The target is an acyl carrier protein from Cyclobacteriaceae.

Target sequence: MNQQFTLLKKAAEVFHSYGISLSGARKNDHFIQKLNMDPIFINGLIFELEYQLQLFLQDEKLQKAATPKELIALFLEIPQDN

Starting antibody Fv, numbered sequentially along each chain: VH: QVQLVQSGAEVKKPGSSVKVSCKASGGTFSDDGISWVRQAPGQGLEWMGWILAILYIANYAQKFQGRVIITADESSNTAYMELNSLKSEDTAVYYCAKGPTEFDKSSGDIVFIYMDIWGQGTMVTVSS VL: DIVLTQTPLSLPVSLGDQASISCRSSQSLVDSDGDSLLHWYLQKPGQSPKLLIYKASNRASGVPDRFSGSGSGTDFTLKISRVEAEDLGVYFCSQSVQSSSITFGAGTKLELK

This is the structural model for those sequences.
Amino acid sequence: MNQQFTLLKKAAEVFHSYGISLSGARKNDHFIQKLNMDPIFINGLIFELEYQLQLFLQDEKLQKAATPKELIALFLEIPQDN
Amino acid sequence: QVQLVQSGAEVKKPGSSVKVSCKASGGTFSDDGISWVRQAPGQGLEWMGWILAILYIANYAQKFQGRVIITADESSNTAYMELNSLKSEDTAVYYCAKGPTEFDKSSGDIVFIYMDIWGQGTMVTVSS
Amino acid sequence: DIVLTQTPLSLPVSLGDQASISCRSSQSLVDSDGDSLLHWYLQKPGQSPKLLIYKASNRASGVPDRFSGSGSGTDFTLKISRVEAEDLGVYFCSQSVQSSSITFGAGTKLELK
């Protein structure tokens, strides 16, 4: 079992529960401009990702992530450094 | 060993749809993707798309975008390919194939690598 | 789409011959890890395709060592050191470098003279 793949599966489940597609180019859809998400829902998504992955990142980094692809990259790169 | 068992042959009229099933026997899909490939009589192989159900990811060849729907049911270990608006040139044997996927951190993409295990094929004939 | 050109399209052989099949890609098949995502399949008459070689040179499980793959980037070769009757059929190369575009060569029919 690949630990990174396990984390990716958990993240994908969270995105799916928010109705967010990771298929093809959809992972590049901007949360606000394309997906029309209210910031409170974006914050809920981030909190759920932190909770399910048990990874807690700096708010500054998280607030710069504007797409699902960018959030995934932030969360999945942290286990790799350790 | 895992085997992929597909649904039986179909005869369809132009303008209709077909849905072919692909069930894992003797195992599960696990973390593998399921790809769909067709072969017209006497012709080569043509990739249609793939799905990785555990990540909620499906990818389609541009030629089939909008006509094909690939789905999977993890609880029954079954994948499905539905092709809509059938034409005579859609007459072919349709294969499912299972294989590994890889995550590419630099691109953020999941890539389907190769087709390790193939189903027996399902003949779909579209005739007026 | 990435085009794969196989040569020859038909390869008549005698049993025991060495056989060589070429696959040329319209663009590089090297991924970010340095692997060439070029694979070889054999389809025997009336059967489904079967994986022979993955990532240019790796034999799939249960594939005899008389099969070998070589090449990188755009030019690839499949060799069979001693053709046996069970090796007859159509050989396809395939590339998977892009998640939304998997393509196949036209096939090479290995057949008896």

Every structure and outcome here reflects a computer model's view of the interface, and none is a laboratory measurement.

The first mutant is H:Y56F+H:F103H+H:S107P (H: marks the heavy chain and L: the light; unprefixed residues are the target's). In CDR-H2, H:Tyr56 lies against Ala12, Glu13 and His16, and its backbone hydrogen-bonds to Ser23. In CDR-H3, H:Phe103 touches Gln4, Leu8 and Leu76, and the H:Ser107 backbone bonds to Lys69. Versus the starting design, our baseline, this mutant is probably the weaker binder. It has no reliable pose, so contacts cannot explain the loss.

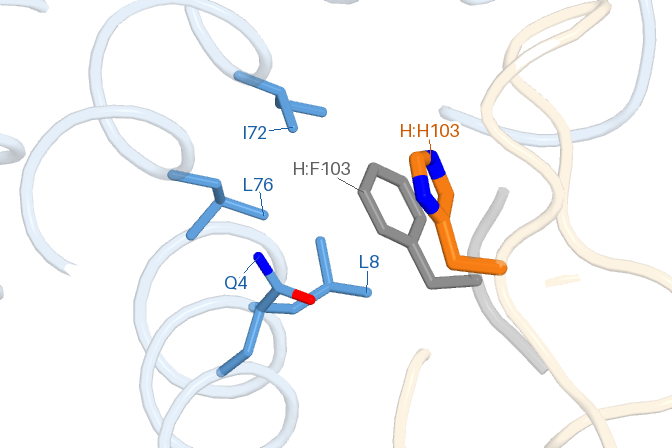
H:F103H laid onto the baseline pose near Gln4, Leu8 and Leu76, with the old side chain gray, the new one orange and target residues blue. Throughout, dashed lines are the polar contacts of just the one model drawn; the text follows the consensus of the predictions, so the two can differ.

Next, H:L52Y+H:L55E+H:Y56R+H:F103L alters H:Tyr56 and H:Phe103 again, along with H:Leu52, which grazes Phe5, and H:Leu55, which nestles among Phe5, Leu8, Lys9 and Ala12. The target is predicted to be engaged worse than by the baseline. No dependable pose emerges; glutamate may be costly on that largely nonpolar patch.

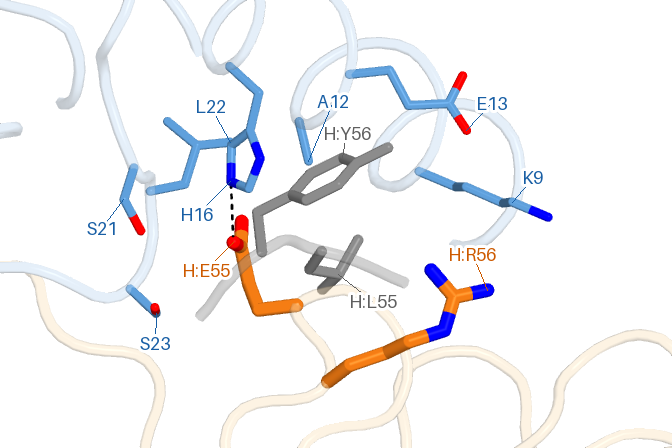
H:L55E and H:Y56R with Lys9, Ala12, Glu13 and His16.

In H:D31Y+H:I54D+H:K105N+H:G108L, H:Asp31 (CDR-H1) and H:Ile54 start against Phe5, H:Lys105 touches Gln4 and bonds to Gln80, and H:Gly108 skims Lys27 and Lys69. This mutant shows a computed gain in affinity and becomes the baseline. H:Tyr31 covers Met1 and Phe5, H:Asp54 just reaches Lys9, H:Asn105 bonds to Gln4 and touches Ile78, and H:Leu108 meets Lys69, Ala73 and Ile78. Added nonpolar contact plausibly outweighs the lost backbone bonds to Ser23 and Lys69, though no single change can be credited.

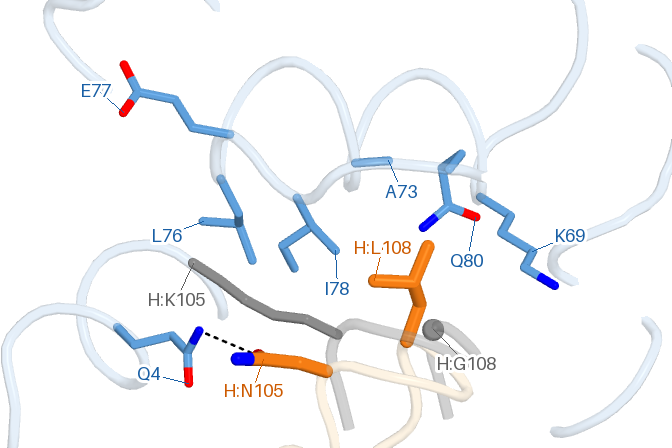
H:K105N and H:G108L with Gln4, Lys69, Ala73, Ile78 and Gln80.

H:D54I+H:Y56F+H:S107P replaces the aspartate near Lys9, the tyrosine over Ala12, Glu13 and His16, and a serine now only brushing Lys27 and Lys69. Predicted affinity is roughly retained, and the baseline stands. In a shifted pose, H:Ile54 meets Phe5 and Lys9, while H:Pro107 takes over Leu76 from H:Phe103. H:Phe56 keeps the tyrosine's partners, suggesting that the ring matters more than the hydroxyl.

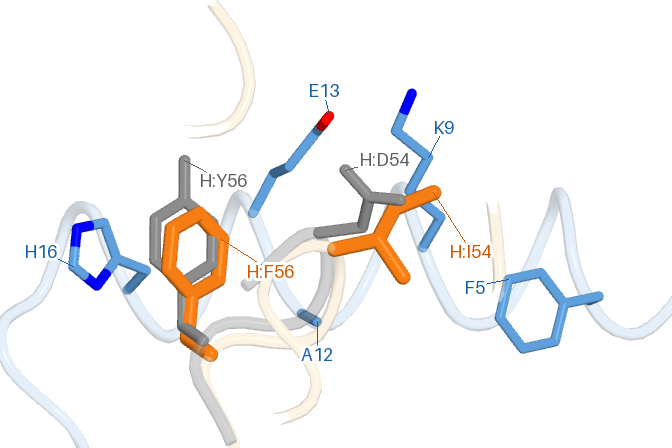
H:Y56F and H:D54I with Phe5, Lys9, Ala12, Glu13 and His16.

H:L55V+H:L108K+H:D109H alters the leucine on the Leu8 patch, the leucine against Lys69, Ala73 and Ile78, and H:Asp109, which forms a salt bridge with Lys27. Modelled binding is sharply reduced, with no trustworthy pose. Adding positive charge and removing negative charge beside two target lysines is a likely handicap.

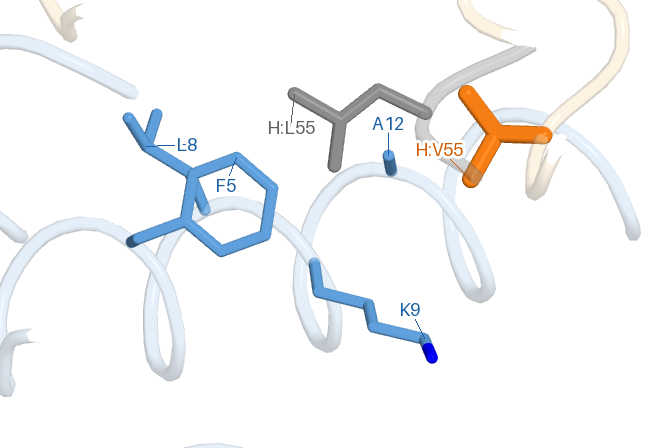
H:L55V laid onto the baseline pose by Phe5, Leu8, Lys9 and Ala12.

H:Y31F+H:L55I+H:N105R+H:D109S changes the residues facing Met1 and Phe5, the Leu8 patch, Gln4 and Lys27, respectively. This mutant is expected to bind far less tightly than the baseline. Its placement is uncertain, but serine cannot keep the salt bridge, and isoleucine's early branch may fit poorly.

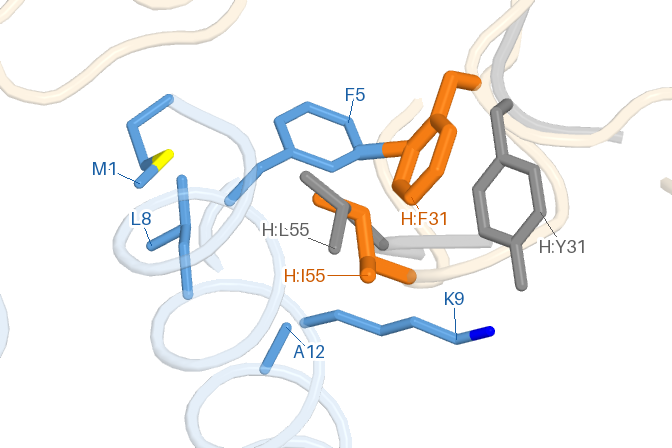
H:L55I and H:Y31F with Met1, Phe5, Leu8, Lys9 and Ala12.

In H:A58H+H:S107P, the alanine bonds to Ser23 through its backbone, and the serine lightly contacts Lys27 and Lys69. The model rates this mutant the stronger binder, and it becomes the baseline. H:His58 keeps the backbone bond, adds another hydrogen bond and rests against Ser23, while H:Pro107 covers Leu8 and Leu76. As the pose shifts, H:Asp54 gains Phe5 and a salt bridge to Lys9, H:Leu108 reaches Leu22, and H:Phe103 leaves Leu76 and Ile78. A firmer hold on Ser23 and a stiffer loop may both contribute.

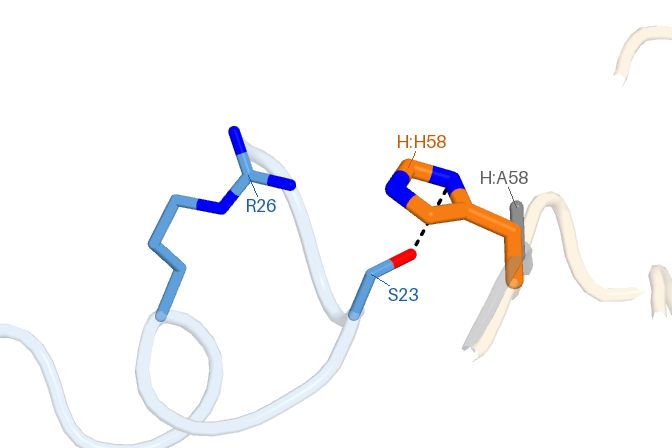
H:A58H with Ser23 and Arg26.

H:L55K+H:Y56N replaces the neighbors that together span Phe5, Leu8, Lys9, Ala12, Glu13 and His16. Predicted engagement is much worse than the baseline's, and no convincing pose remains. Two polar side chains probably cover this helix face poorly.

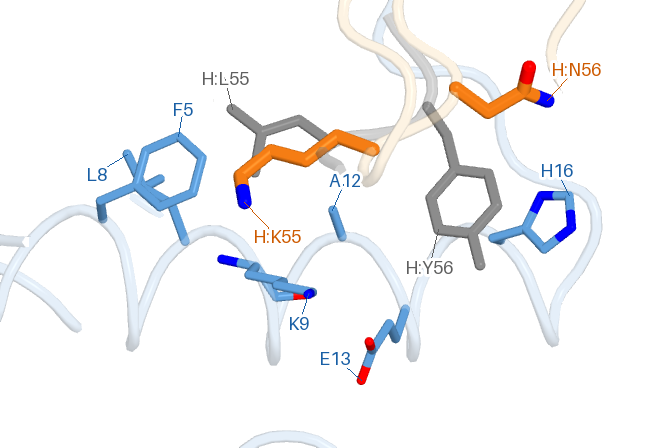
H:L55K and H:Y56N laid onto the baseline pose along Leu8, Lys9, Ala12 and His16.

In H:L52Y+H:T101I+H:F103H, the leucine grazes Phe5, the threonine has no lasting target contact, and the phenylalanine rests on Leu8. The computed result is a gain in affinity, so all three carry forward. H:Tyr52 now sits against Phe5, H:Ile101 still lacks a steady partner, and H:His103 only brushes Leu8. The new aromatic contact is a plausible cause, though untested alone. H:L52Y and H:F103H each appeared in an earlier loser, so accompanying changes and background matter.

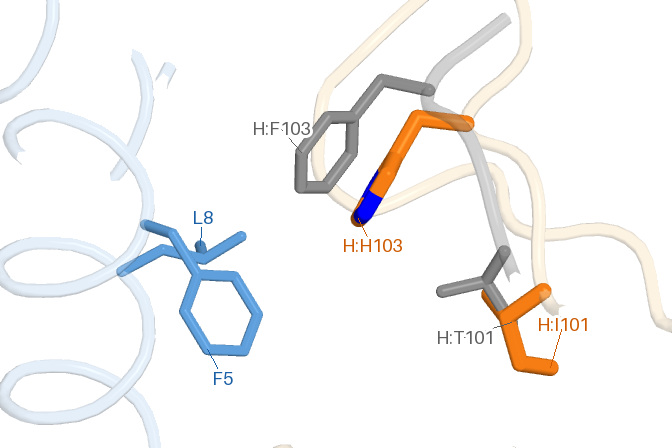
H:F103H and H:T101I with Phe5 and Leu8.

H:L55K+H:Y56H revisits the leucine, now on Leu8, Lys9 and Ala12, and the tyrosine on Ala12, Glu13 and His16. Predicted affinity is greatly diminished, without a credible pose. Even with a ring at H:56, lysine beside Leu8 and Lys9 may be too unfavorable.

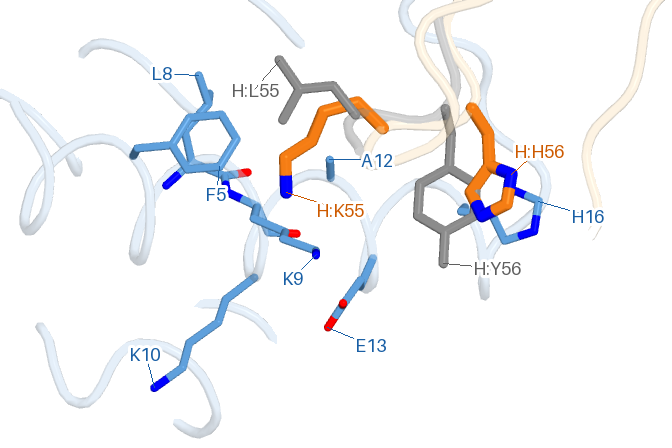
H:L55K and H:Y56H laid onto the baseline pose by Leu8, Lys9, Ala12 and His16.

H:Y52F+H:Y56K exchanges two tyrosines, one on Phe5 and one across Ala12, Glu13 and His16. Binding is greatly reduced in the model. H:Phe52 still meets Phe5, but H:Lys56 retains only His16. The lost coverage is the likelier culprit, and no salt bridge to Glu13 appears in compensation.

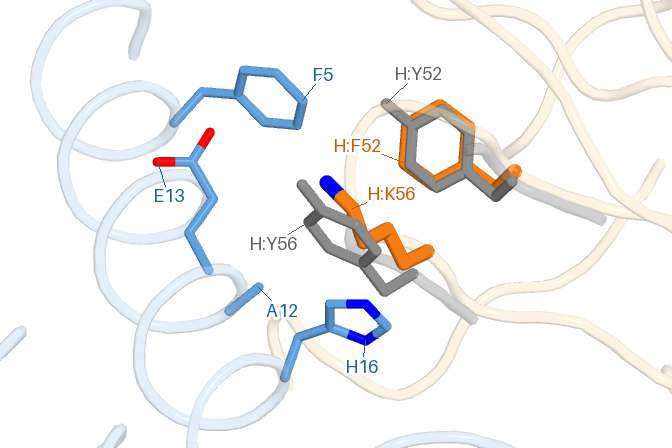
H:Y56K and H:Y52F with Phe5, Ala12, Glu13 and His16.

H:D54G+H:L55V+H:Y56W+H:D109E alters the same leucine and tyrosine on the helix, plus the aspartates pairing with Lys9 (H:Asp54) and with Lys27 and Lys69 (H:Asp109). This mutant is predicted to bind much less tightly. H:Gly54 offers Lys9 only a backbone bond, H:Val55 trades Ala12 for Phe5, H:Trp56 holds only Glu13, and H:Glu109 keeps only Lys69. Side-chain shape seems to matter even where chemistry is conserved.

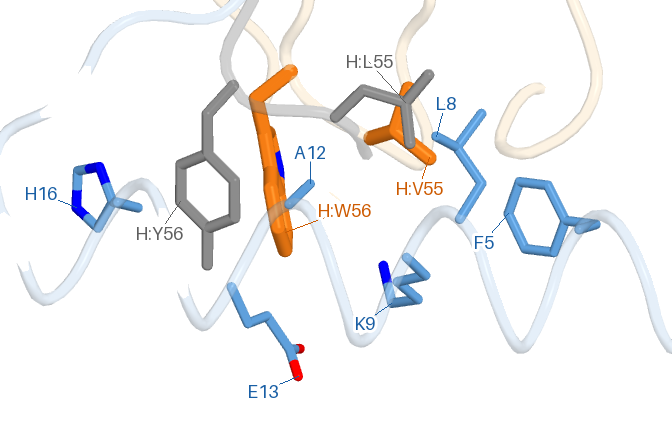
H:L55V and H:Y56W with Phe5, Leu8, Lys9, Ala12, Glu13 and His16.

H:I57P+H:P107L replaces an isoleucine on Leu22 and the proline on Leu8 and Leu76. Versus the baseline, this is probably a far weaker binder. The model cannot place it reliably; adding one proline and removing another may reshape both loops.

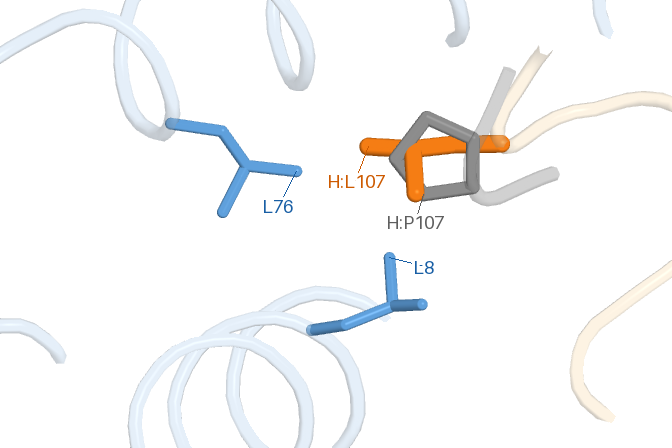
H:P107L laid onto the baseline pose by Leu8 and Leu76.

H:Y52V+H:Y56H+H:I57K+H:L108S changes the residues on Phe5, around Ala12 and on Leu22, together with H:Leu108, now surrounded by Leu8, Leu22, Lys27, Lys69 and Ile72. The target is predicted to be engaged far worse, with no settled pose. Smaller or more polar replacements presumably give up too much nonpolar contact.

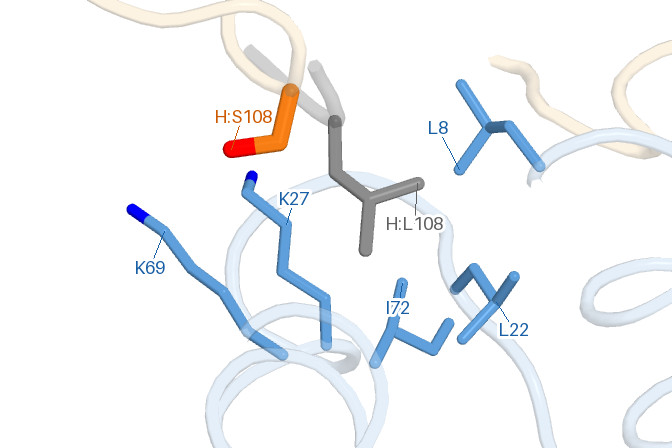
H:L108S laid onto the baseline pose among Leu8, Leu22, Lys27, Lys69 and Ile72.

H:Y56G+H:I57S+H:H58I+H:L108P alters the stretch contacting His16, Leu22 and Ser23, and that same surrounded leucine. It shows a large computed loss of affinity and no clear pose. Glycine and serine remove bulk, and isoleucine's side chain cannot hydrogen-bond to Ser23, any of which could hurt.

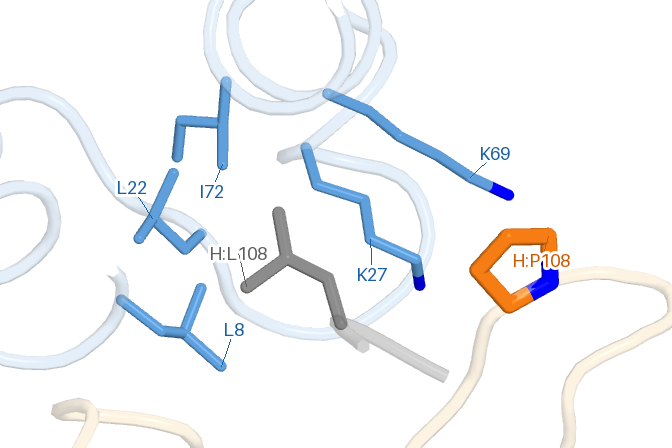
H:L108P laid onto the baseline pose among Leu8, Leu22, Lys27, Lys69 and Ile72.

H:Y52V+H:L55F+H:Y56I replaces the side chains on Phe5, Leu8 and His16, respectively. Predicted affinity is strongly diminished, and the pose is unresolved. All three replacements are nonpolar, so hydrophobicity alone appears insufficient.

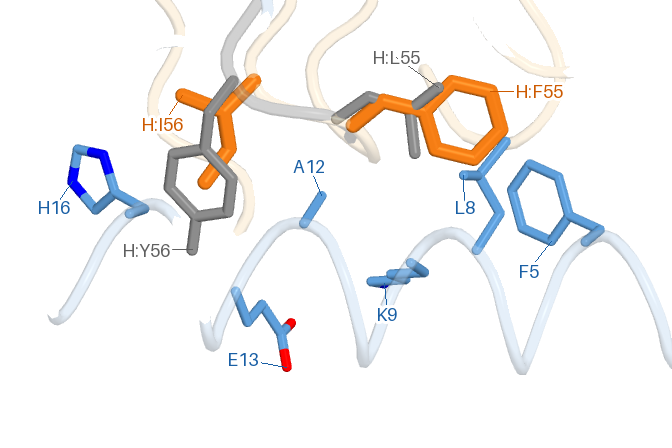
H:L55F and H:Y56I with Leu8, Lys9, Ala12, Glu13 and His16.

H:L55P+H:S106R changes the leucine on Leu8, Lys9 and Ala12 and a serine that skims Lys69. Modelled binding is much reduced, again without a dependable pose. Proline may distort CDR-H2, and arginine may repel Lys69.

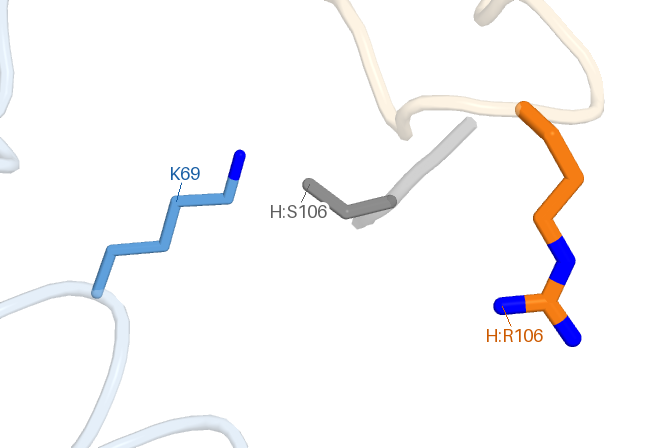
H:S106R laid onto the baseline pose near Lys69.

The best design is therefore the ninth mutant, carrying H:D31Y+H:L52Y+H:I54D+H:A58H+H:T101I+H:F103H+H:K105N+H:S107P+H:G108L. It is predicted to bind far better than the starting design, with moderate confidence in its interface.

Final sequence: VH: QVQLVQSGAEVKKPGSSVKVSCKASGGTFSYDGISWVRQAPGQGLEWMGWIYADLYIHNYAQKFQGRVIITADESSNTAYMELNSLKSEDTAVYYCAKGPIEHDNSPLDIVFIYMDIWGQGTMVTVSS VL: DIVLTQTPLSLPVSLGDQASISCRSSQSLVDSDGDSLLHWYLQKPGQSPKLLIYKASNRASGVPDRFSGSGSGTDFTLKISRVEAEDLGVYFCSQSVQSSSITFGAGTKLELK

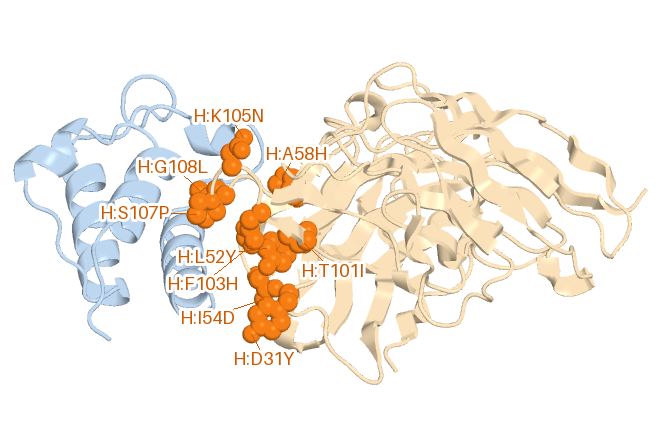
The final complex, with the target pale blue, the binder pale orange and side chains that differ from the start as orange spheres.

The predictions favor a heavy-chain interface with a nonpolar center and acidic edges. Aromatic rings at H:31 and H:52 meet Phe5, leucine at H:55 covers Leu8, Lys9 and Ala12, and tyrosine, or possibly phenylalanine, at H:56 spans Ala12, Glu13 and His16. H:Ile57 rests on Leu22, and H:His58 hydrogen-bonds to Ser23. In CDR-H3, H:Pro107 covers Leu8 and Leu76, and H:Leu108 fills the space by Leu8, Leu22 and Ile72. Aspartates at H:54 and H:109 pair with Lys9, Lys27 and Lys69.

The predictions disfavor replacing H:Leu55, even conservatively, straying from tyrosine or phenylalanine at H:56, putting polar residues or proline at H:57 or H:108, losing H:Asp109, and adding positive charge near the target's lysines. Because every mutant combines changes, each preference remains an inference.